# Tuning an antibody Fv against a RidA family protein

A lone histidine stands out in this binding site, on a helical surface beside a loop rich in acidic residues. The target is a RidA family protein from Actinomadura rubrisoli, and the binder is an antibody Fv with a heavy and a light chain.

Target sequence: MHPYTPVRRAGDLLFVSGQLGVDDQGELPGDITAETHLAFANLRGQLEQHGAGLSDVVKVTVYLGDLADRAEFDPIYADYFREPRPARTCIEAGALPFGARVEFEAVAYLPG

Starting design: VH: EVQLQQSGAELVKPGASVKLSCTASGFSLTDRIMHWVKQRPEQGLEWIGRINLRSGNIKYDPKFQGKATITADTSSNSAYLQLSSLTSEDTAVYYCSRTGSGGYLLYWGQGTLVTVSA VL: DIQMTQSPSSLSASLGGKVTITCKASQDIYVFLAWYQHKPGKGPRLLIHYASKLAPGIPSRFSGSGSGRDYSFSISNLEPEDIATYYCLQQYRGATFGGGTKLEIK

Computed backbone of the complex, before any changes:
Amino acid sequence: MHPYTPVRRAGDLLFVSGQLGVDDQGELPGDITAETHLAFANLRGQLEQHGAGLSDVVKVTVYLGDLADRAEFDPIYADYFREPRPARTCIEAGALPFGARVEFEAVAYLPG
Amino acid sequence: EVQLQQSGAELVKPGASVKLSCTASGFSLTDRIMHWVKQRPEQGLEWIGRINLRSGNIKYDPKFQGKATITADTSSNSAYLQLSSLTSEDTAVYYCSRTGSGGYLLYWGQGTLVTVSA
Amino acid sequence: DIQMTQSPSSLSASLGGKVTITCKASQDIYVFLAWYQHKPGKGPRLLIHYASKLAPGIPSRFSGSGSGRDYSFSISNLEPEDIATYYCLQQYRGATFGGGTKLEIK
């Protein structure tokens, strides 16, 4: 059991904890491209459990282990978050869990 | 660049076991994941399982649990597939495959034919 | 675990024509879907990954689309070299091949 709640609802907002690009056995794939796709699949899975989708996301905070990876990350990110896109912060982290290359958290707006 | 060399063809009797090998060479990635795939004559491809060569973590398709055992030797970038309690249904070509950039099965060995015959 | 239903099991088409093959997953696979070409005596060849992205060196007459559970793959301008069996593969949870589609060119 994690020391945090994966998704916490507050009113019309869903707060989604940081998503890593790990598979169902906790393994990282071998590069930033595969990690990014898998982190998005994990985010979508969390949102879907609460009746939301990527189009409901209004804010994303992106943590990269190396800002140079942004060049590969951004085209993938833009394919997942089409217009209108969420507000975004993107920073370099000193270290991420399991030596991950990317982690991102999200806030979704889901009235009702 | 990355090459996968599989062990030679096997002729084995029902009830026996066989151990196949697959060795990667050339370009090496940080995370090395090797997959095993079965192809019976006139039939489709079936995924058996995978092993992360660095960590040793393994996942099987449920149909192959108890039939297949995947192991590795991380010092040699090698994976092994052991098949137990062989029957005629185990007669097949067995491929190993290694993931490429993006995590998809990109590099494939030449295949190893296993024939189970009384 | 995830099951993949591939249709049709066989196809016959003319040179220069177009074919379409579909795969349906038993659950959402989040575009973790690849398409492979398999010819006798050779290992499979990756054509499409992430549902719609061409693998390096693959001509644009191969295409893929889909999301969720429903995916399709097309070959246009069919050439003699396209005679093969084609498979979808999900890699969201473990991996699962579709049943395959044997393509013949008449």
């Amino acid at each position: 059991m994690h020391p945090y709640t994966p998704v916490r609802r507050a009113g019309d907002l869903l707060f989604v904890s940081g998503q890593l690009g790990v598979d169902d056995q906790g393994e990282l794939p071998g590069d930033i491209t595969a990690e990014t796709h898998l982190a998005f699949a994990n985010l979508r899975g969390q949102l879907e459990q609460h009746g939301a989708g990527l189009s409901d996301v209004v804010k994303v905070t992106v943590y990269l282990g190396d800002l140079a990876d942004r060049a590969e990350f951004d085209p993938i990110y833009a394919d997942y978050f089409r217009e209108p896109r969420p507000a975004r912060t993107c920073i370099e982290a000193g270290a991420l869990p399991f030596g991950a290359r990317v982690e991102f958290e999200a806030v979704a707006y889901l009235p009702g | 660049e990355v090459q996968l060399q599989q062990s030679g063809a096997e002729l084995v009797k029902p009830g026996a076991s066989v151990k196949l090998s697959c060795t990667a060479s050339g370009f090496s990635l940080t995370d090395r994941i090797m997959h095993w795939v079965k192809q019976r004559p006139e039939q489709g491809l079936e995924w058996i399982g995978r092993i992360n060569l660095r960590s040793g973590n393994i996942k099987y398709d449920p149909k192959f649990q108890g039939k297949a055992t995947i192991t590795a030797d991380t010092s040699s970038n090698s994976a092994y597939l052991q098949l137990s309690s062989l029957t005629s249904e185990d007669t097949a070509v067995y491929y190993c495959s290694r993931t490429g950039s993006g995590g998809y099965l990109l590099y494939w060995g030449q295949g190893t034919l296993v024939t189970v015959s009384a | 675990d995830i099951q993949m239903t591939q249709s049709p099991s066989s196809l016959s088409a003319s040179l220069g024509g177009k074919v379409t093959i579909t795969c349906k997953a038993s659950q959402d696979i989040y575009v973790f879907l690849a398409w492979y070409q398999h010819k006798p005596g050779k290992g499979p060849r990756l054509l499409i990954h992430y549902a719609s992205k061409l693998a390096p060196g693959i001509p644009s007459r191969f295409s893929g689309s889909g999301s969720g559970r429903d995916y399709s793959f097309s070959i246009s301008n069919l050439e003699p070299e396209d005679i093969a069996t084609y498979y979808c593969l999900q890699q969201y949870r473990g991996a699962t091949f579709g049943g395959g589609t044997k393509l013949e060119i008449k």

Every structure and binding effect described here is computed, not measured. Numbering runs sequentially along each chain rather than following an antibody scheme. Each step alters the current lead, the best design so far, and is compared with it.

## Step 1

Q: What does light Y92M, in CDR-L3, do?

A: Predicted affinity decreases sharply. The tyrosine rests against target A41, whereas the methionine variant cannot be placed reliably on the target. A flexible chain may be a poor substitute for a rigid ring here. The starting design remains the lead.

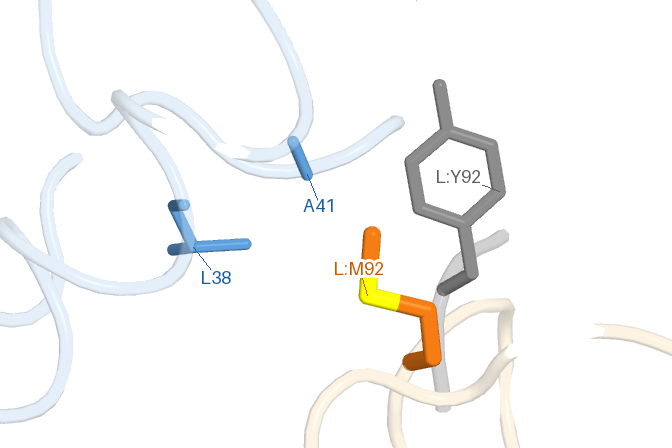
Light Y92M near target L38 and A41, with the old side chain gray, the new one orange and target residues blue. Here and below, any dashes link polar atoms that lie close in one sampled model; a bond that most other predictions lack is treated as absent in the text.

## Step 2

Q: How does heavy S28T/K59L fare?

A: It is predicted to bind more tightly and becomes the current lead. In CDR-H2, leucine gives up the lysine's salt bridge to target D24 but still lies against target Q25. Heavy position 28, in CDR-H1, makes no lasting target contact as either residue. These contacts do not explain the gain, and neither substitution can take sole credit.

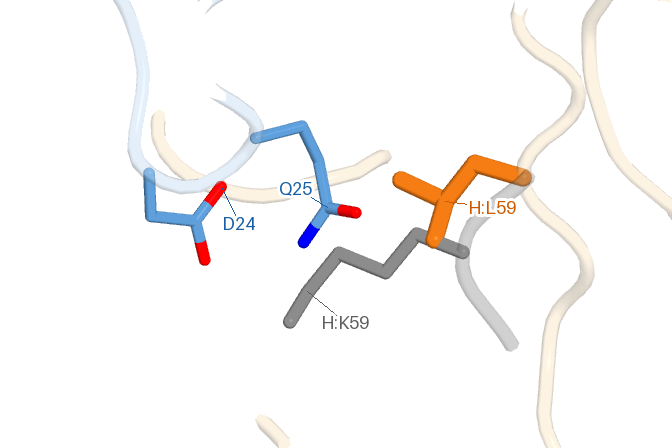
Heavy K59L beside target D24 and Q25.

## Step 3

Q: What follows from heavy N57K/L59K, both in CDR-H2?

A: The calculation strongly disfavors the pair, and it is dropped. Heavy K57 leans on target E27 as the asparagine does, without forming a salt bridge. Heavy K59 regains the bridge to target D24 and stays against Q25. Heavy R50 adds a hydrogen bond to target Q25, and heavy N52 settles against target E27. The contacts leave the loss unexplained, but positive charge near this acidic loop is evidently no guarantee of a predicted gain.

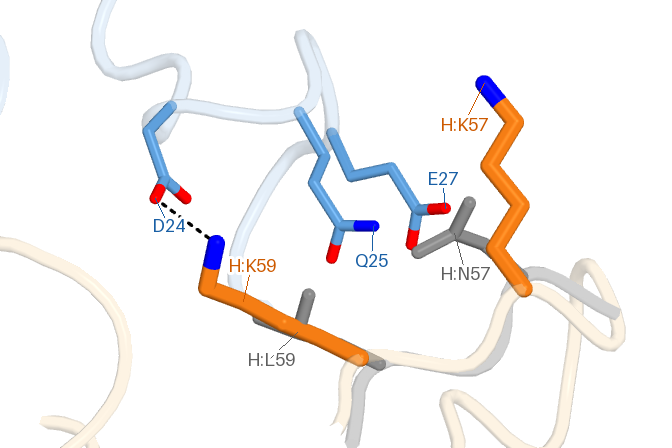
Heavy N57K/L59K with target D24, Q25 and E27.

## Step 4

Q: What is the effect of light Y30L/R93K?

A: Predicted affinity is far lower, so the lead stands. In the lead, light Y30 of CDR-L1 covers target A41 and R44 and hydrogen-bonds to E48. Light R93 of CDR-L3 forms a salt bridge with target D24. The variant has no dependable binding geometry. Leucine cannot make the hydrogen bond, and lysine keeps the charge but lacks arginine's broad bonding group, so either could contribute.

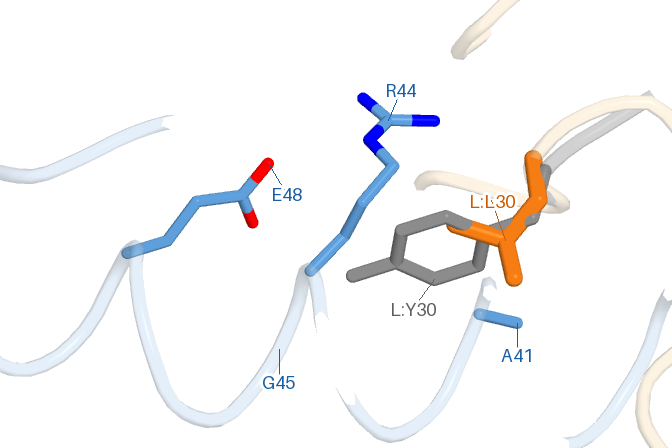
Light Y30L, laid onto the earlier pose, with target A41, R44, G45 and E48.

## Step 5

Q: What happens with heavy N57L alone?

A: The variant is predicted to bind more weakly and is set aside. Both side chains lie against target E27. Heavy N52 gains contact with that glutamate, while heavy L59 loses touch with target Q25. A polar amide probably suits the neighboring carboxylate better than a hydrocarbon of similar size.

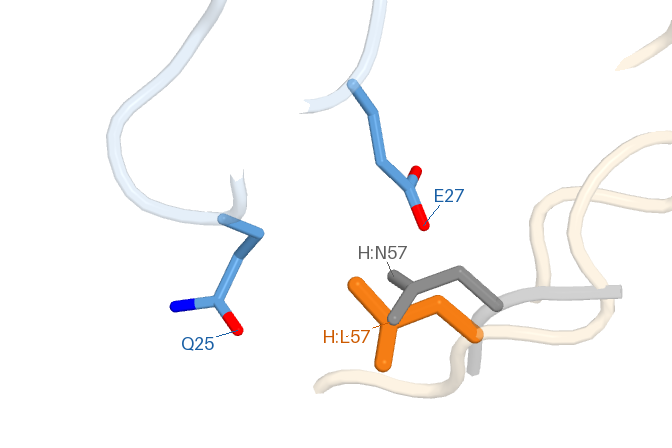
Heavy N57L near target Q25 and E27.

## Step 6

Q: How does heavy S55Y/light Y50F compare with the lead?

A: Predicted affinity falls steeply, and neither substitution is kept. In the lead, heavy S55 of CDR-H2 hydrogen-bonds to target E27, and light Y50 of CDR-L2 sits against target H37. The variant's placement is uncertain. A bulky ring in place of serine might crowd the loop, but the loss of the light-chain hydroxyl could also matter.

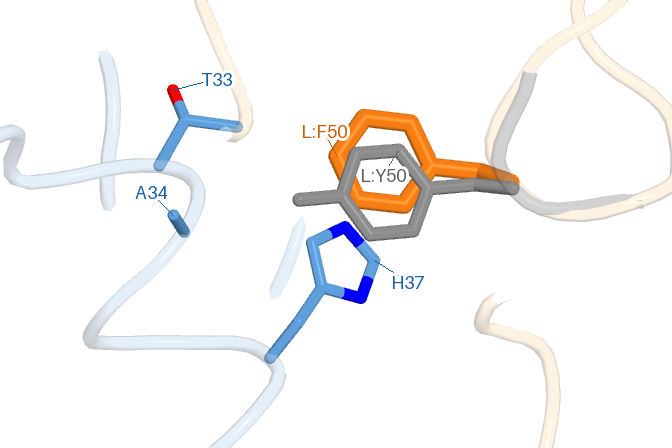
Light Y50F, laid onto the earlier pose, with target T33, A34 and H37.

## Step 7

Q: What does light R93N do by itself?

A: It is heavily disfavored by the calculation and is discarded. The arginine lies along target D24 and pairs with its charge, while the asparagine variant yields no trustworthy complex. Asparagine is shorter and neutral. Taken with the lysine in step 4, this suggests that arginine's reach and bonding geometry matter along with its charge.

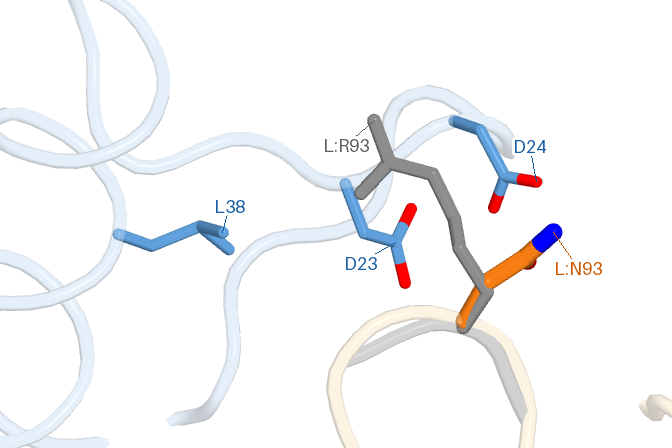
Light R93N, laid onto the earlier pose, with target D23, D24 and L38.

## Step 8

Q: What comes of heavy L29I/I33F, both in CDR-H1?

A: Predicted affinity increases, and this becomes the current lead. Heavy position 33 meets target P29 before and after, while heavy position 29 has no persistent target contact. Heavy N57 also gains a hydrogen bond to target E27. Aromatic rings often stack well on proline, which makes phenylalanine a plausible contributor, although the substitutions are not tested separately.

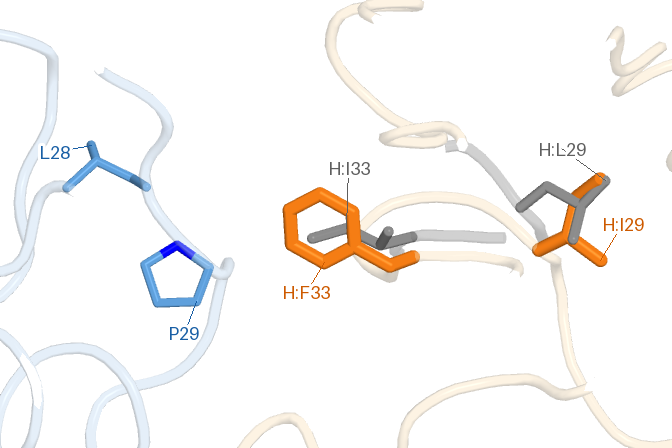
Heavy L29I/I33F with target L28 and P29.

## Step 9

Q: What is the result of heavy S55R/light F32P?

A: The pair is predicted to bind much more weakly and is not retained. In this lead, heavy S55 only grazes target E27, while light F32 of CDR-L1 nestles against target H37 and L38. No reliable arrangement emerges for the variant. Proline removes the aromatic surface and constrains the backbone, a likely cost, though the long arginine may share the blame.

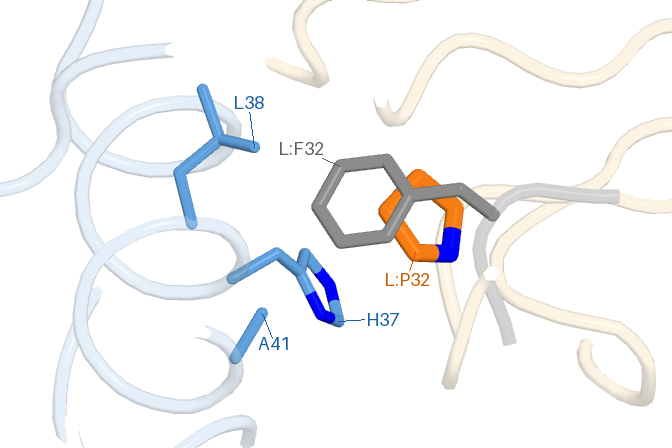
Light F32P with target H37, L38 and A41.

## Step 10

Q: How does heavy S55T/L59K turn out?

A: Predicted affinity is lower, and the lead is unchanged. Threonine, like serine, scarcely reaches target E27. Heavy K59 keeps the contact with target Q25 and forms a salt bridge to D24, but light R93 loses its own bridge to that aspartate. The lysine and arginine may be competing for the same partner, although an effect of threonine cannot be excluded.

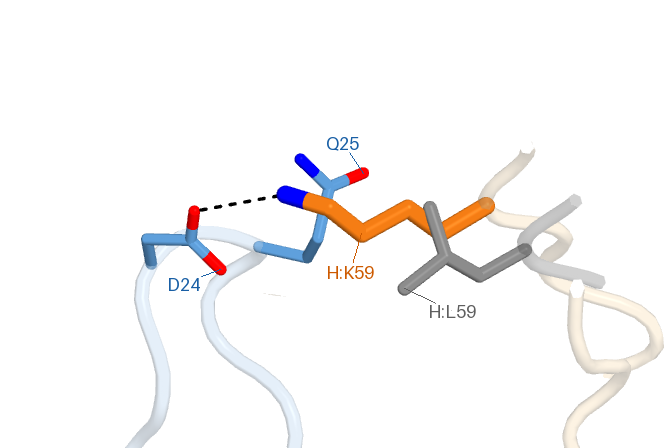
Heavy L59K beside target D24 and Q25.

## Step 11

Q: What does heavy G100K/light Y50W do?

A: The calculation disfavors it, so it goes no further. In CDR-H3, lysine only brushes target D31, as glycine does, and forms no salt bridge. Tryptophan keeps the contact with target H37 and extends to A34, while heavy R32 gains a hydrogen bond to the backbone of target L28. The added contacts do not account for the loss. One possibility is that CDR-H3 needs the flexibility of glycine.

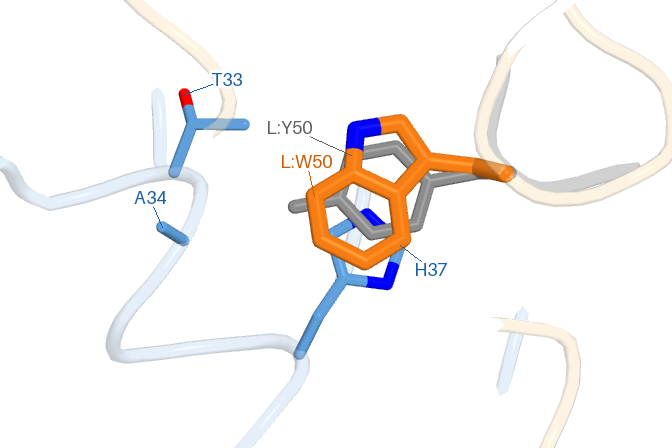
Light Y50W with target T33, A34 and H37.

## Step 12

Q: What happens with heavy S101N, in CDR-H3?

A: This variant is favored by the calculation and becomes the current lead. Serine makes only glancing contact with target D31, T33 and E72, whereas asparagine hydrogen-bonds to T33 and E72. The gain belongs to this substitution alone, probably because the longer amide reaches polar partners that the short hydroxyl cannot engage well.

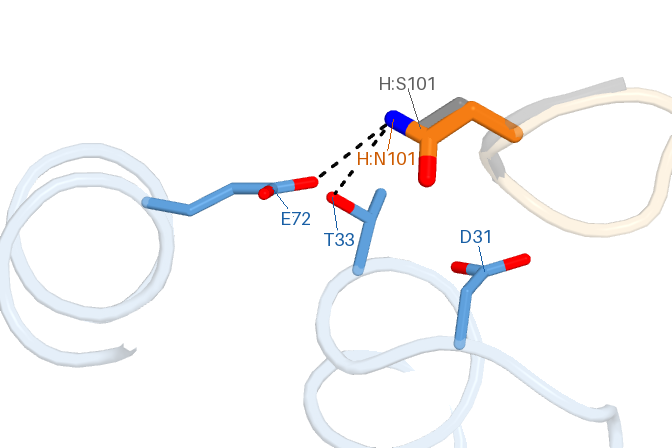
Heavy S101N with target D31, T33 and E72.

## Step 13

Q: How does heavy N57K/G100D fare?

A: Predicted affinity decreases greatly, and the lead holds. Heavy N57 both touches and hydrogen-bonds to target E27 in the lead, and heavy G100 lies at the edge of target D31. The variant cannot be positioned with confidence. Aspartate may repel target D31 or restrict CDR-H3, and lysine removes the bonding amide, so the cause remains open.

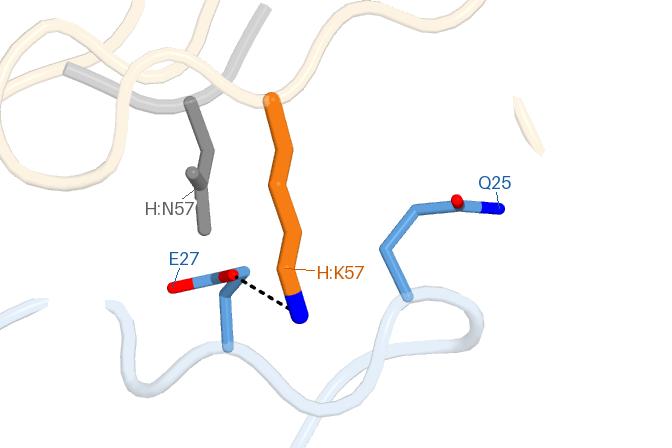
Heavy N57K near target Q25 and E27.

## Step 14

Q: What is the effect of heavy N57D/L59T?

A: Binding is predicted to be far weaker, and the pair is rejected. The lead has heavy N57 bonded to target E27 and heavy L59 against target Q25, but the variant's contacts are too uncertain to read. Aspartate replaces a hydrogen-bond donor with a negative charge beside a glutamate, which is probably unfavorable. Threonine also offers less nonpolar surface than leucine.

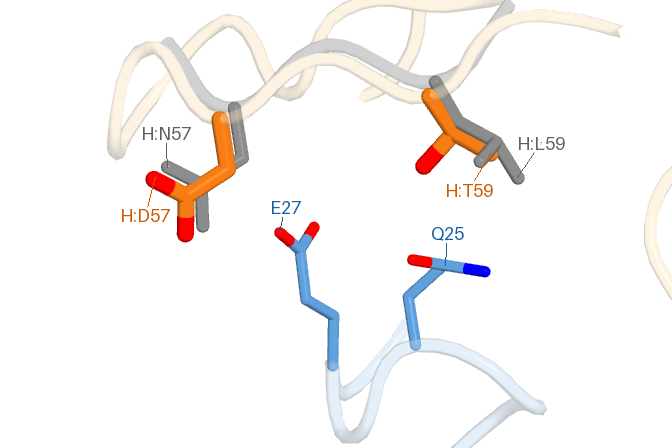
Heavy N57D/L59T with target Q25 and E27.

## Step 15

Q: What follows from light Y30L/Y92F?

A: Predicted affinity is much lower, so both tyrosines stay. Light L30 loses the hydrogen bond to target E48 and only skims H37, A41, R44 and Y80. Light F92 rests on target L38, whereas the tyrosine just grazes A41 in this lead.

Elsewhere, light V31 gains contact with target H37, light Y50 meets target T33, and light D28 leaves the like-charged target E48. However, heavy N101 loses its hydrogen bond to target E72, and heavy G102 loses its backbone bond to target D31. This suggests the whole Fv shifts when the tyrosines are replaced.

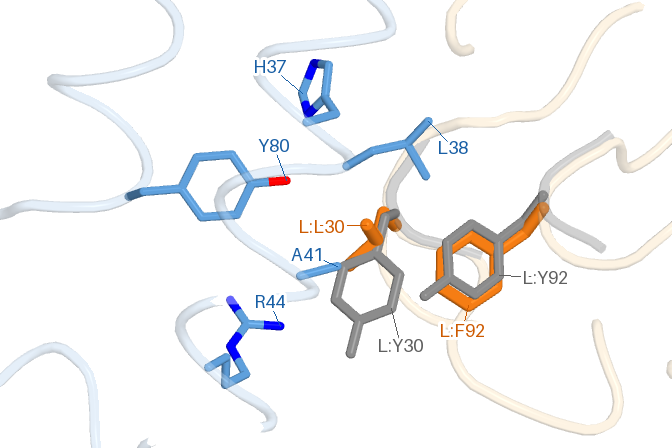
Light Y30L/Y92F, with the old binder laid onto the new pose, near target H37, L38, A41, R44 and Y80.

## Step 16

Q: What does heavy D31N/light Y50E do?

A: The calculation disfavors it by a wide margin, and it is not adopted. In the lead, heavy D31 of CDR-H1 has only marginal contact with target G30, while light Y50 lies against target H37. The variant has no well-defined bound position. Trading that ring for a carboxylate on an already acidic site seems the likelier cause, but it is not isolated.

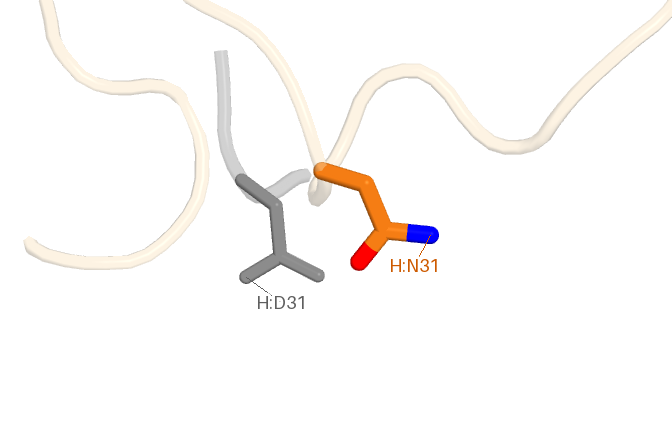
Heavy D31N, laid onto the earlier pose, with no target residue close enough to be drawn.

## The final design

The best design overall is the lead from step 12. It carries heavy S28T/L29I/I33F/K59L/S101N and an unchanged light chain. Its predicted affinity is far higher than that of the start, and its interface is modelled with confidence.

Final sequence: VH: EVQLQQSGAELVKPGASVKLSCTASGFTITDRFMHWVKQRPEQGLEWIGRINLRSGNILYDPKFQGKATITADTSSNSAYLQLSSLTSEDTAVYYCSRTGNGGYLLYWGQGTLVTVSA VL: DIQMTQSPSSLSASLGGKVTITCKASQDIYVFLAWYQHKPGKGPRLLIHYASKLAPGIPSRFSGSGSGRDYSFSISNLEPEDIATYYCLQQYRGATFGGGTKLEIK

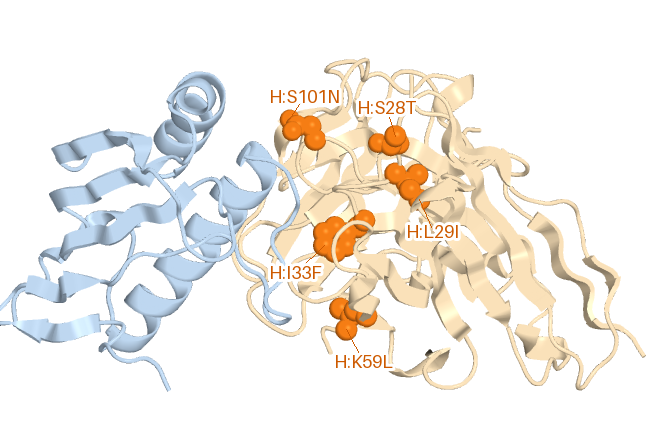
The whole final complex, with the target pale blue, the binder pale orange and side chains that differ from the start as orange spheres.

## What this target wants

Along the helices, the predictions favor light-chain aromatics: light Y30 against target A41, R44 and E48, light F32 against target H37, L38 and A41, and light Y50 against target H37. Light Y92 is worth keeping despite its modest contact. Salt bridges join light D28 to target R44 and light K53 to target D79.

At the acidic loop, the final model pairs heavy R50 with target D23, light R93 with target D24, and heavy R32 with target D31. Neutral amides at heavy N52 and N57 hydrogen-bond to target E27. Heavy F33 and L59 offer nonpolar surfaces to target P29 and Q25, though each arrives alongside another substitution. In CDR-H3, the predictions favor heavy N101 reaching target T33 and E72, with the backbone of heavy G102 bonded to target D31.

The calculations argue against replacing light Y92, light R93 or heavy N57. Evidence from paired substitutions also cautions against removing the other light-chain rings, changing heavy S55 or G100, and adding lysines or acidic residues beside the target's acidic loop.